# Edits to a minibinder against the Potato virus M peptidase C23 domain

The target was the peptidase C23 domain of the Potato virus M RNA replication polyprotein.

Target sequence: LRNGCVIESVAQALGTRNADILAVVEERCCEEVVESVQAGLGLNLHHVEIVLQCFDIVGHCNLGDKEITLNAGGKMPFCFDISDEHMSFCG

Starting binder sequence: SQQMRQMAQEYEKLKDILSGMEPEEAERENKKMSKKIIKRMKKQGMSAAYINSFKILATAFVKRRLREYKKALNQ

Here is the predicted structure of the unmutated complex.
Amino acid sequence: LRNGCVIESVAQALGTRNADILAVVEERCCEEVVESVQAGLGLNLHHVEIVLQCFDIVGHCNLGDKEITLNAGGKMPFCFDISDEHMSFCG
Amino acid sequence: SQQMRQMAQEYEKLKDILSGMEPEEAERENKKMSKKIIKRMKKQGMSAAYINSFKILATAFVKRRLREYKKALNQ
């Protein structure tokens, strides 16, 4: 997944700016995720789950015809659409 | 949701106020001001999840500012 759309999806879910999401990622996420985001690299689904965990979000995600749940222990439920390269907020 | 927008508005207001302070002062003031804002949000019935999200956002903001300030001082 492109990291820019992951960051934007979380920003849309919380009603805040991409820069604010990046600040939390840099403060709370593991170094591998931070380095990937800062280098403009893609994020896999494990990385996306880590980002959601940093925000206490559970992601109910549409992946093609399937539904998956990322960070099932999260307290703030939001819905996302996920493809191989893209993530968008849908509710 | 209305609670999400309320939380975001409180965070933006707090961020604006803290941005007018030096980074070390902002971190101290964030602790005081966040407590008051959280008390108000709880009284208004905001869910614990949105209150926690507010705390996470505000803390990251002041910590990032302070880290960058200290880095600049070491140059």

All structures and binding outcomes were computed, not measured.

## Tyrosine 50 to phenylalanine

Introducing phenylalanine for tyrosine 50 kept predicted affinity near that of the template (the best design so far, initially the starting binder). On binder helix 3, Tyr50 grazed target Met76 and Phe78, whereas Phe50 rested against Phe78. The hydroxyl appeared dispensable, but the edit was not retained.

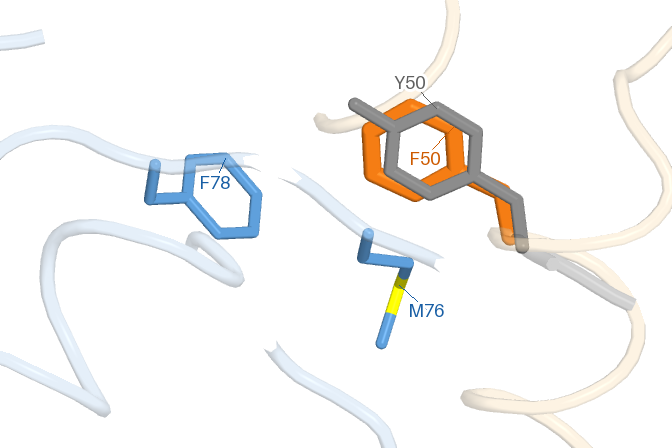
Tyrosine 50 (gray) to phenylalanine (orange), with target Met76 and Phe78 (blue). These views use one predicted model apiece and draw its polar contacts as dashes; a bond that most other predictions lack is treated as absent in the text.

## Leucine 57 to tyrosine

Benchmarked against the template, the leucine 57 to tyrosine design ranked lower for predicted binding. Leu57, on helix 3, lightly contacted target Asp20 and Val24. With tyrosine, the binder could not be placed reliably, perhaps because the ring was too bulky.

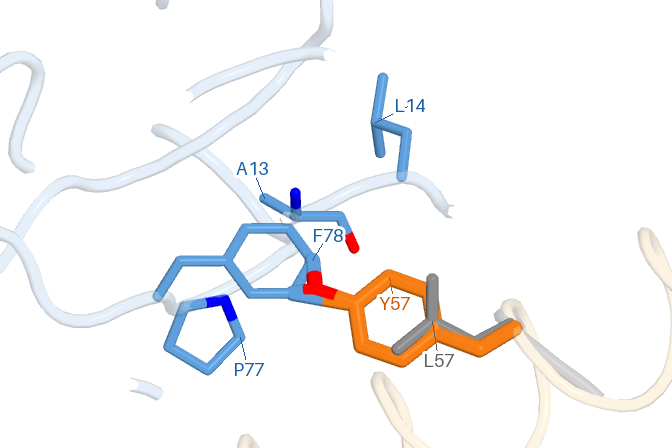
Leucine 57 to tyrosine, the template overlaid on the new pose, with target Ala13, Leu14, Pro77 and Phe78.

## Leucine 57 to alanine

In terms of predicted binding, leucine 57 to alanine was a step backward. This design also lacked a dependable pose. Since larger and smaller replacements both fared worse, leucine may have suited the space beside target Asp20 and Val24, and it was kept.

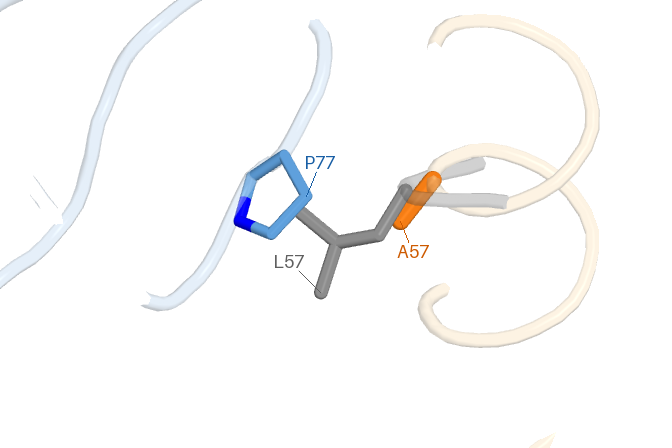
Leucine 57 to alanine, the template overlaid on the new pose, with target Pro77.

## Tyrosine 11 to serine

The tyrosine 11 to serine design was expected to bind less tightly than the template. On helix 1, Tyr11 lay against target Asp20 and hydrogen-bonded to it. Serine, probably too short for either contact, left the binder's placement uncertain.

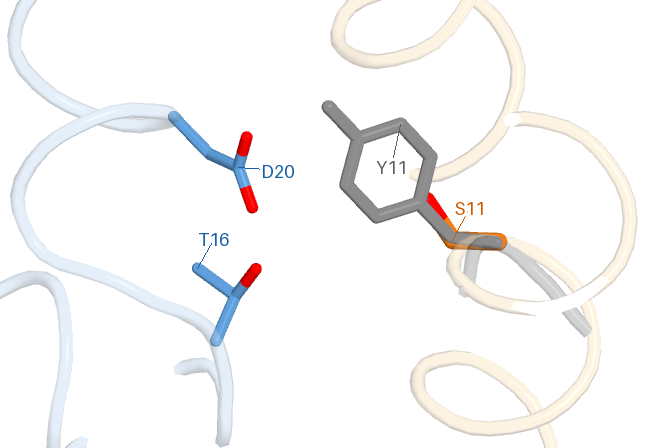
Tyrosine 11 to serine, with target Thr16 and Asp20.

## Serine 53 to isoleucine

Changing serine 53 to isoleucine greatly raised predicted affinity. On helix 3, Ser53 had contacted target Met76, while Ile53 also reached target Leu14, plausibly covering this hydrophobic patch better than a small polar residue could. Binder Ala60 gained contact with target Ala23, and binder Arg64 a hydrogen bond to the target Ala19 backbone, although binder Ala49 left Met76. This design became the template.

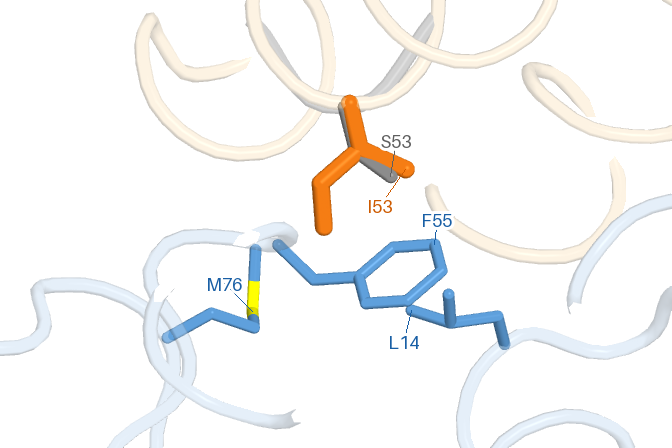
Serine 53 to isoleucine, with target Leu14, Phe55 and Met76.

## Glycine 20 to lysine

The glycine 20 to lysine design ranked about level with the template for predicted binding. Neither residue at this helix 1 position consistently met the target. Binder Ala49 regained target Met76 without evident benefit, and the template stood.

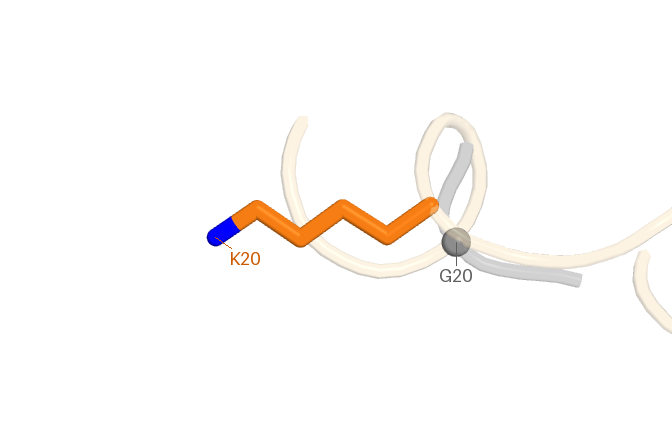
Glycine 20 to lysine, with no target residue near enough to show.

## Glutamate 22 to proline

For modelled binding, glutamate 22 to proline was neither a gain nor a loss. This binder loop position made no lasting target contact before or after, which may explain why rigid proline was tolerated. Glutamate was kept.

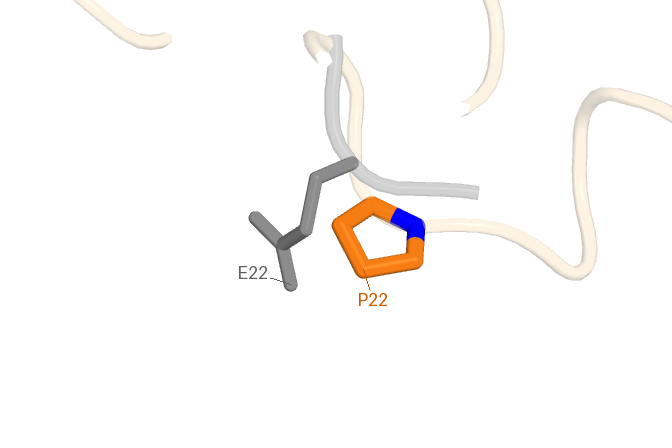
Glutamate 22 to proline, with no target residue close enough to draw.

## Isoleucine 56 to serine

The isoleucine 56 to serine design was predicted to bind less tightly than the template. Ile56, on helix 3, sat against target Val24 and Arg28. Serine kept the former contact and hydrogen-bonded to the latter, apparently too little to replace the lost bulk. Despite gains elsewhere, binder Ile53 also lost target Leu14, and binder Arg64 its salt bridge to target Glu26.

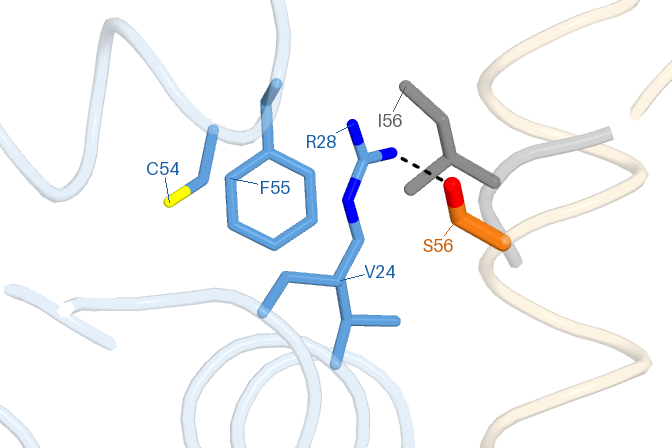
Isoleucine 56 to serine, with target Val24, Arg28, Cys54 and Phe55.

## Arginine 67 to methionine

Changing arginine 67 to methionine lowered predicted affinity. From helix 3, Arg67 formed salt bridges with target Glu26 and Glu27, whereas neutral methionine found no stable partner. This acidic patch seemed to favor a positive charge.

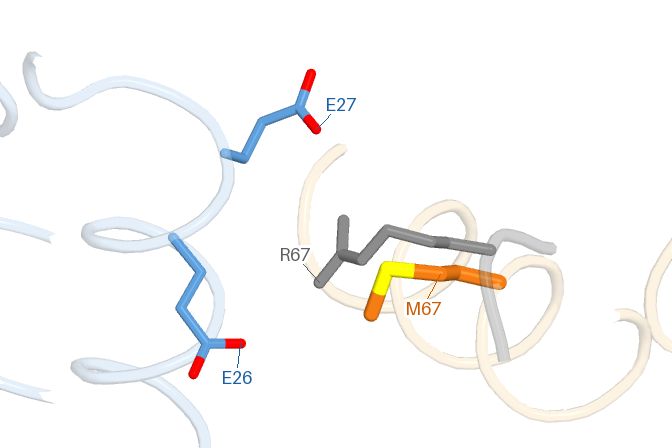
Arginine 67 to methionine, with target Glu26 and Glu27.

## Arginine 64 to glutamate

Against the template, the arginine 64 to glutamate design ranked far lower for computed binding. Arg64, on helix 3, hydrogen-bonded to the target Ala19 backbone, lay against target Ala23 and paired with target Glu26. Charge reversal left no reliable pose, possibly through repulsion from the acidic patch as well as loss of these contacts.

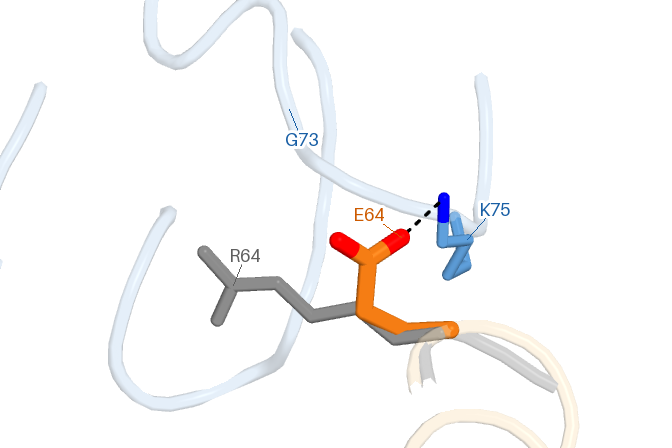
Arginine 64 to glutamate, the template overlaid on the new pose, with target Gly73 and Lys75.

## Methionine 41 to tryptophan

In terms of predicted binding, methionine 41 to tryptophan made little difference. Neither side chain, on helix 2, engaged the target consistently. Binder Lys15 gained packing against target Asp20, while binder Arg67 lost its bridge to target Glu27. The edit was not adopted.

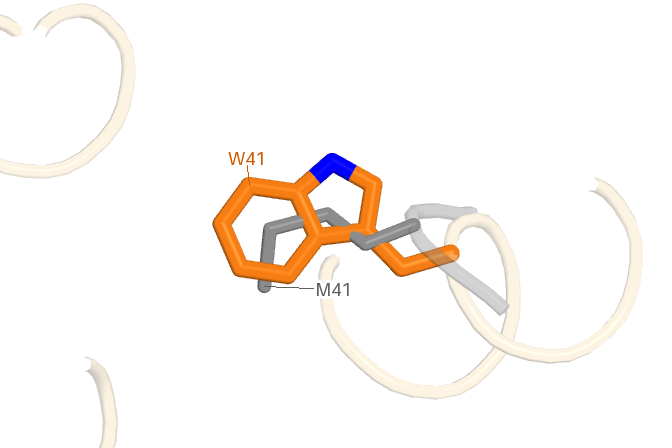
Methionine 41 to tryptophan, with no target residue near enough to show.

## Lysine 15 to histidine

The lysine 15 to histidine design was expected to bind more weakly than the template. Lys15, on helix 1, formed a salt bridge with target Asp20 despite the nearby positive charge of target Arg17. Histidine, shorter and mostly neutral, leaned on Arg17 instead, suggesting that the bridge had outweighed the repulsion.

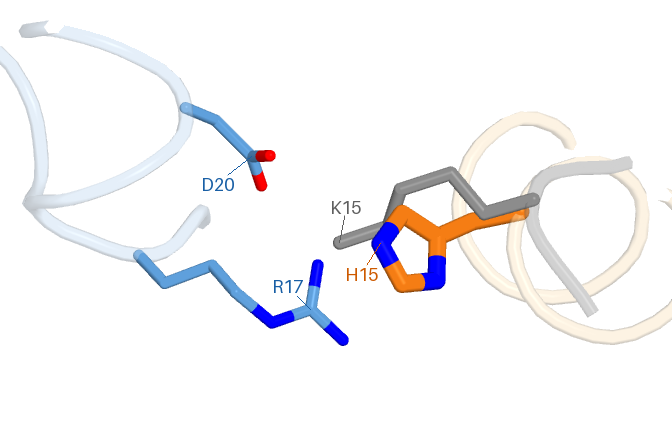
Lysine 15 to histidine, with target Arg17 and Asp20.

## Tyrosine 11 to phenylalanine

Changing tyrosine 11 to phenylalanine raised predicted affinity. The ring stayed against target Asp20 without the hydrogen bond, and binder Lys15 gained packing against the same aspartate. Together with the serine result, this suggested that the ring mattered more than the hydroxyl. The design became the template.

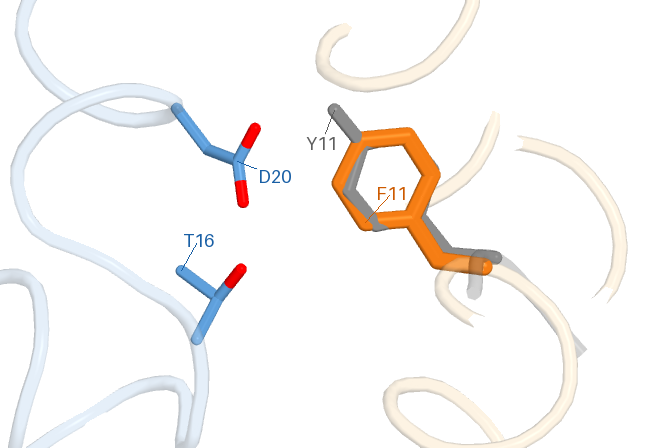
Tyrosine 11 to phenylalanine, with target Thr16 and Asp20.

## Isoleucine 56 to tryptophan

Benchmarked against the template, the isoleucine 56 to tryptophan design ranked higher for predicted binding. Tryptophan kept contact with target Arg28 and exchanged target Val24 for Phe55 and Asp56, while binder Leu57 settled against target Asp20 and Val24. The broad indole probably covered more surface. This edit joined Ile53 and Phe11 in the template.

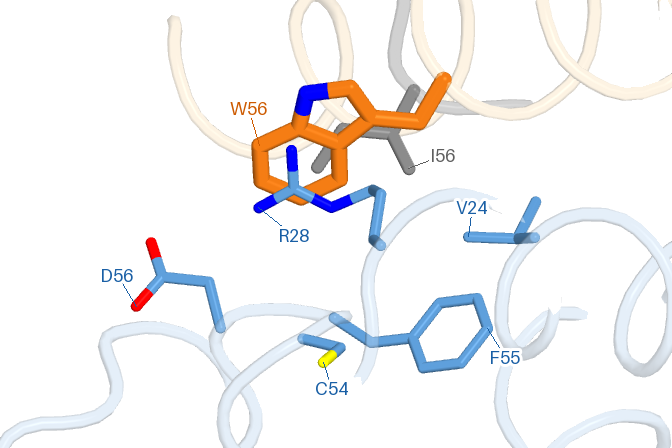
Isoleucine 56 to tryptophan, with target Val24, Arg28, Cys54, Phe55 and Asp56.

## Lysine 15 to glutamine

For modelled binding, lysine 15 to glutamine was a large step backward. Lysine had both rested on target Asp20 and formed a salt bridge with it, and glutamine left the pose uncertain. As with histidine, loss of the positive charge was a likely cause.

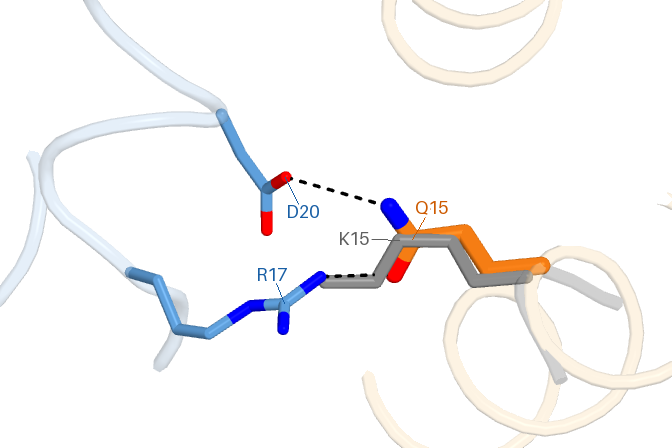
Lysine 15 to glutamine, with target Arg17 and Asp20.

## Phenylalanine 11 to asparagine

The phenylalanine 11 to asparagine design was predicted to bind far less tightly than the template. Asparagine did not maintain the ring's contact with target Asp20, and binder Lys15 also lost its packing there. Like serine, it seemed a poor substitute for an aromatic side chain.

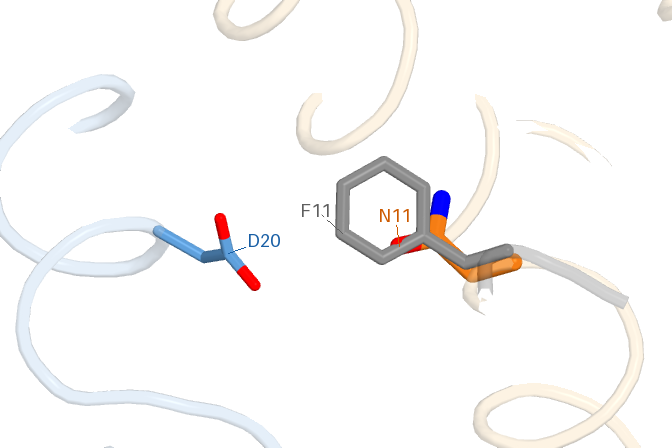
Phenylalanine 11 to asparagine, with target Asp20.

## Glutamate 12 to glutamine

Changing glutamate 12 to glutamine left predicted affinity about the same. On helix 1, Glu12 formed a salt bridge with target Arg17 but lay near the like-charged target Asp20. Glutamine engaged neither, so the lost attraction and relieved repulsion may have cancelled. The template was unchanged.

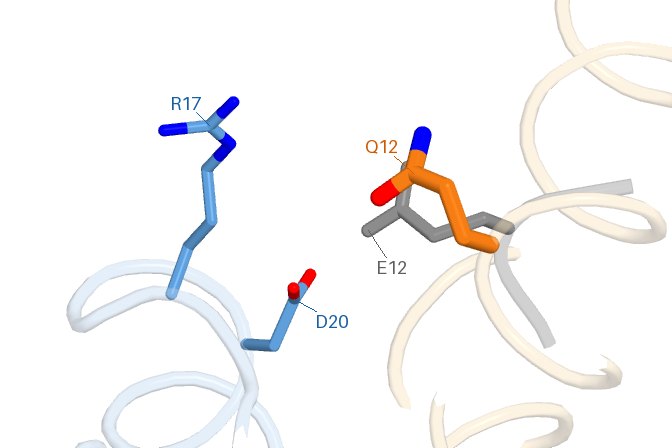
Glutamate 12 to glutamine, with target Arg17 and Asp20.

## Arginine 64 to tryptophan

The arginine 64 to tryptophan design ranked far below the template for computed binding. Arginine had engaged target Ala19, Leu22, Ala23 and Glu26, whereas tryptophan gave no trustworthy placement. Since a neutral replacement also fared badly, losing arginine's own contacts was a likelier shared cause than repulsion alone.

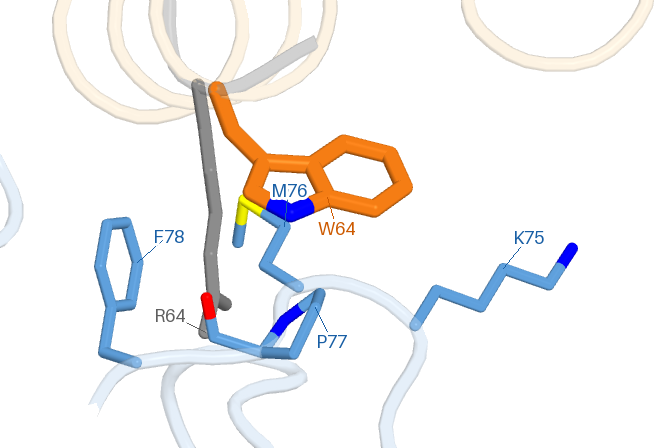
Arginine 64 to tryptophan, the template overlaid on the new pose, with target Lys75, Met76, Pro77 and Phe78.

## Tryptophan 56 to arginine

In terms of predicted binding, tryptophan 56 to arginine was a step backward. Arginine hydrogen-bonded to the target Cys54 backbone but gave up the indole's contacts with target Phe55 and Asp56. It remained against target Arg28, where the like charges probably repelled. Tryptophan was kept.

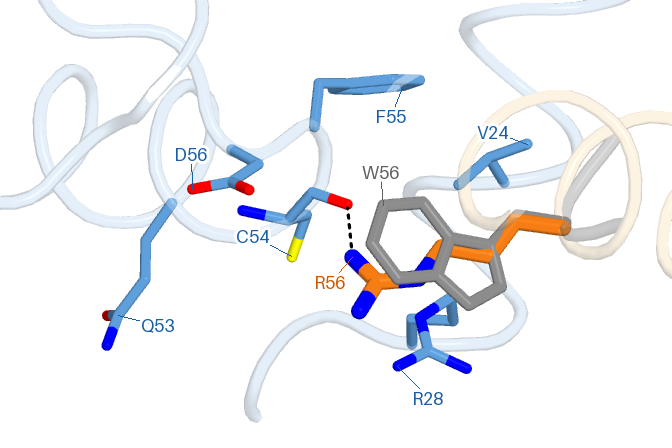
Tryptophan 56 to arginine, with target Val24, Arg28, Gln53, Cys54, Phe55 and Asp56.

## Final design and the target's preferences

The best design combined serine 53 to isoleucine, tyrosine 11 to phenylalanine and isoleucine 56 to tryptophan. It ranked far above the starting binder for predicted binding, and its interface was modelled with confidence.

Final binder sequence: SQQMRQMAQEFEKLKDILSGMEPEEAERENKKMSKKIIKRMKKQGMSAAYINIFKWLATAFVKRRLREYKKALNQ

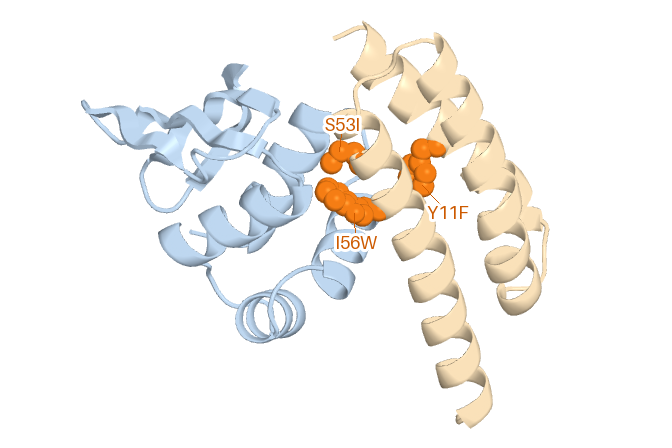
The final complex, with the target pale blue, the binder pale orange and the side chains that differ from the start as orange spheres.

The predictions favored an interface carried by binder helices 1 and 3. On helix 3, they favored hydrophobic isoleucine at 53 against target Leu14, Phe55 and Met76, a broad aromatic at 56 against target Arg28, Phe55 and Asp56, and mid-sized leucine at 57. Arginine was preferred at 64, reaching target Glu26 and the Ala19 backbone, and at 67, pairing with target Glu26 and Glu27. On helix 1, phenylalanine at 11 and positively charged lysine at 15 were favored together around target Asp20.

The predictions disfavored small polar residues at binder positions 11, 53 and 56, arginine at 56, tyrosine or alanine at 57, and loss of positive charge at 15, 64 or 67. The edits tried at binder positions 12, 20, 22, 41 and 50 were tolerated but brought no predicted gain.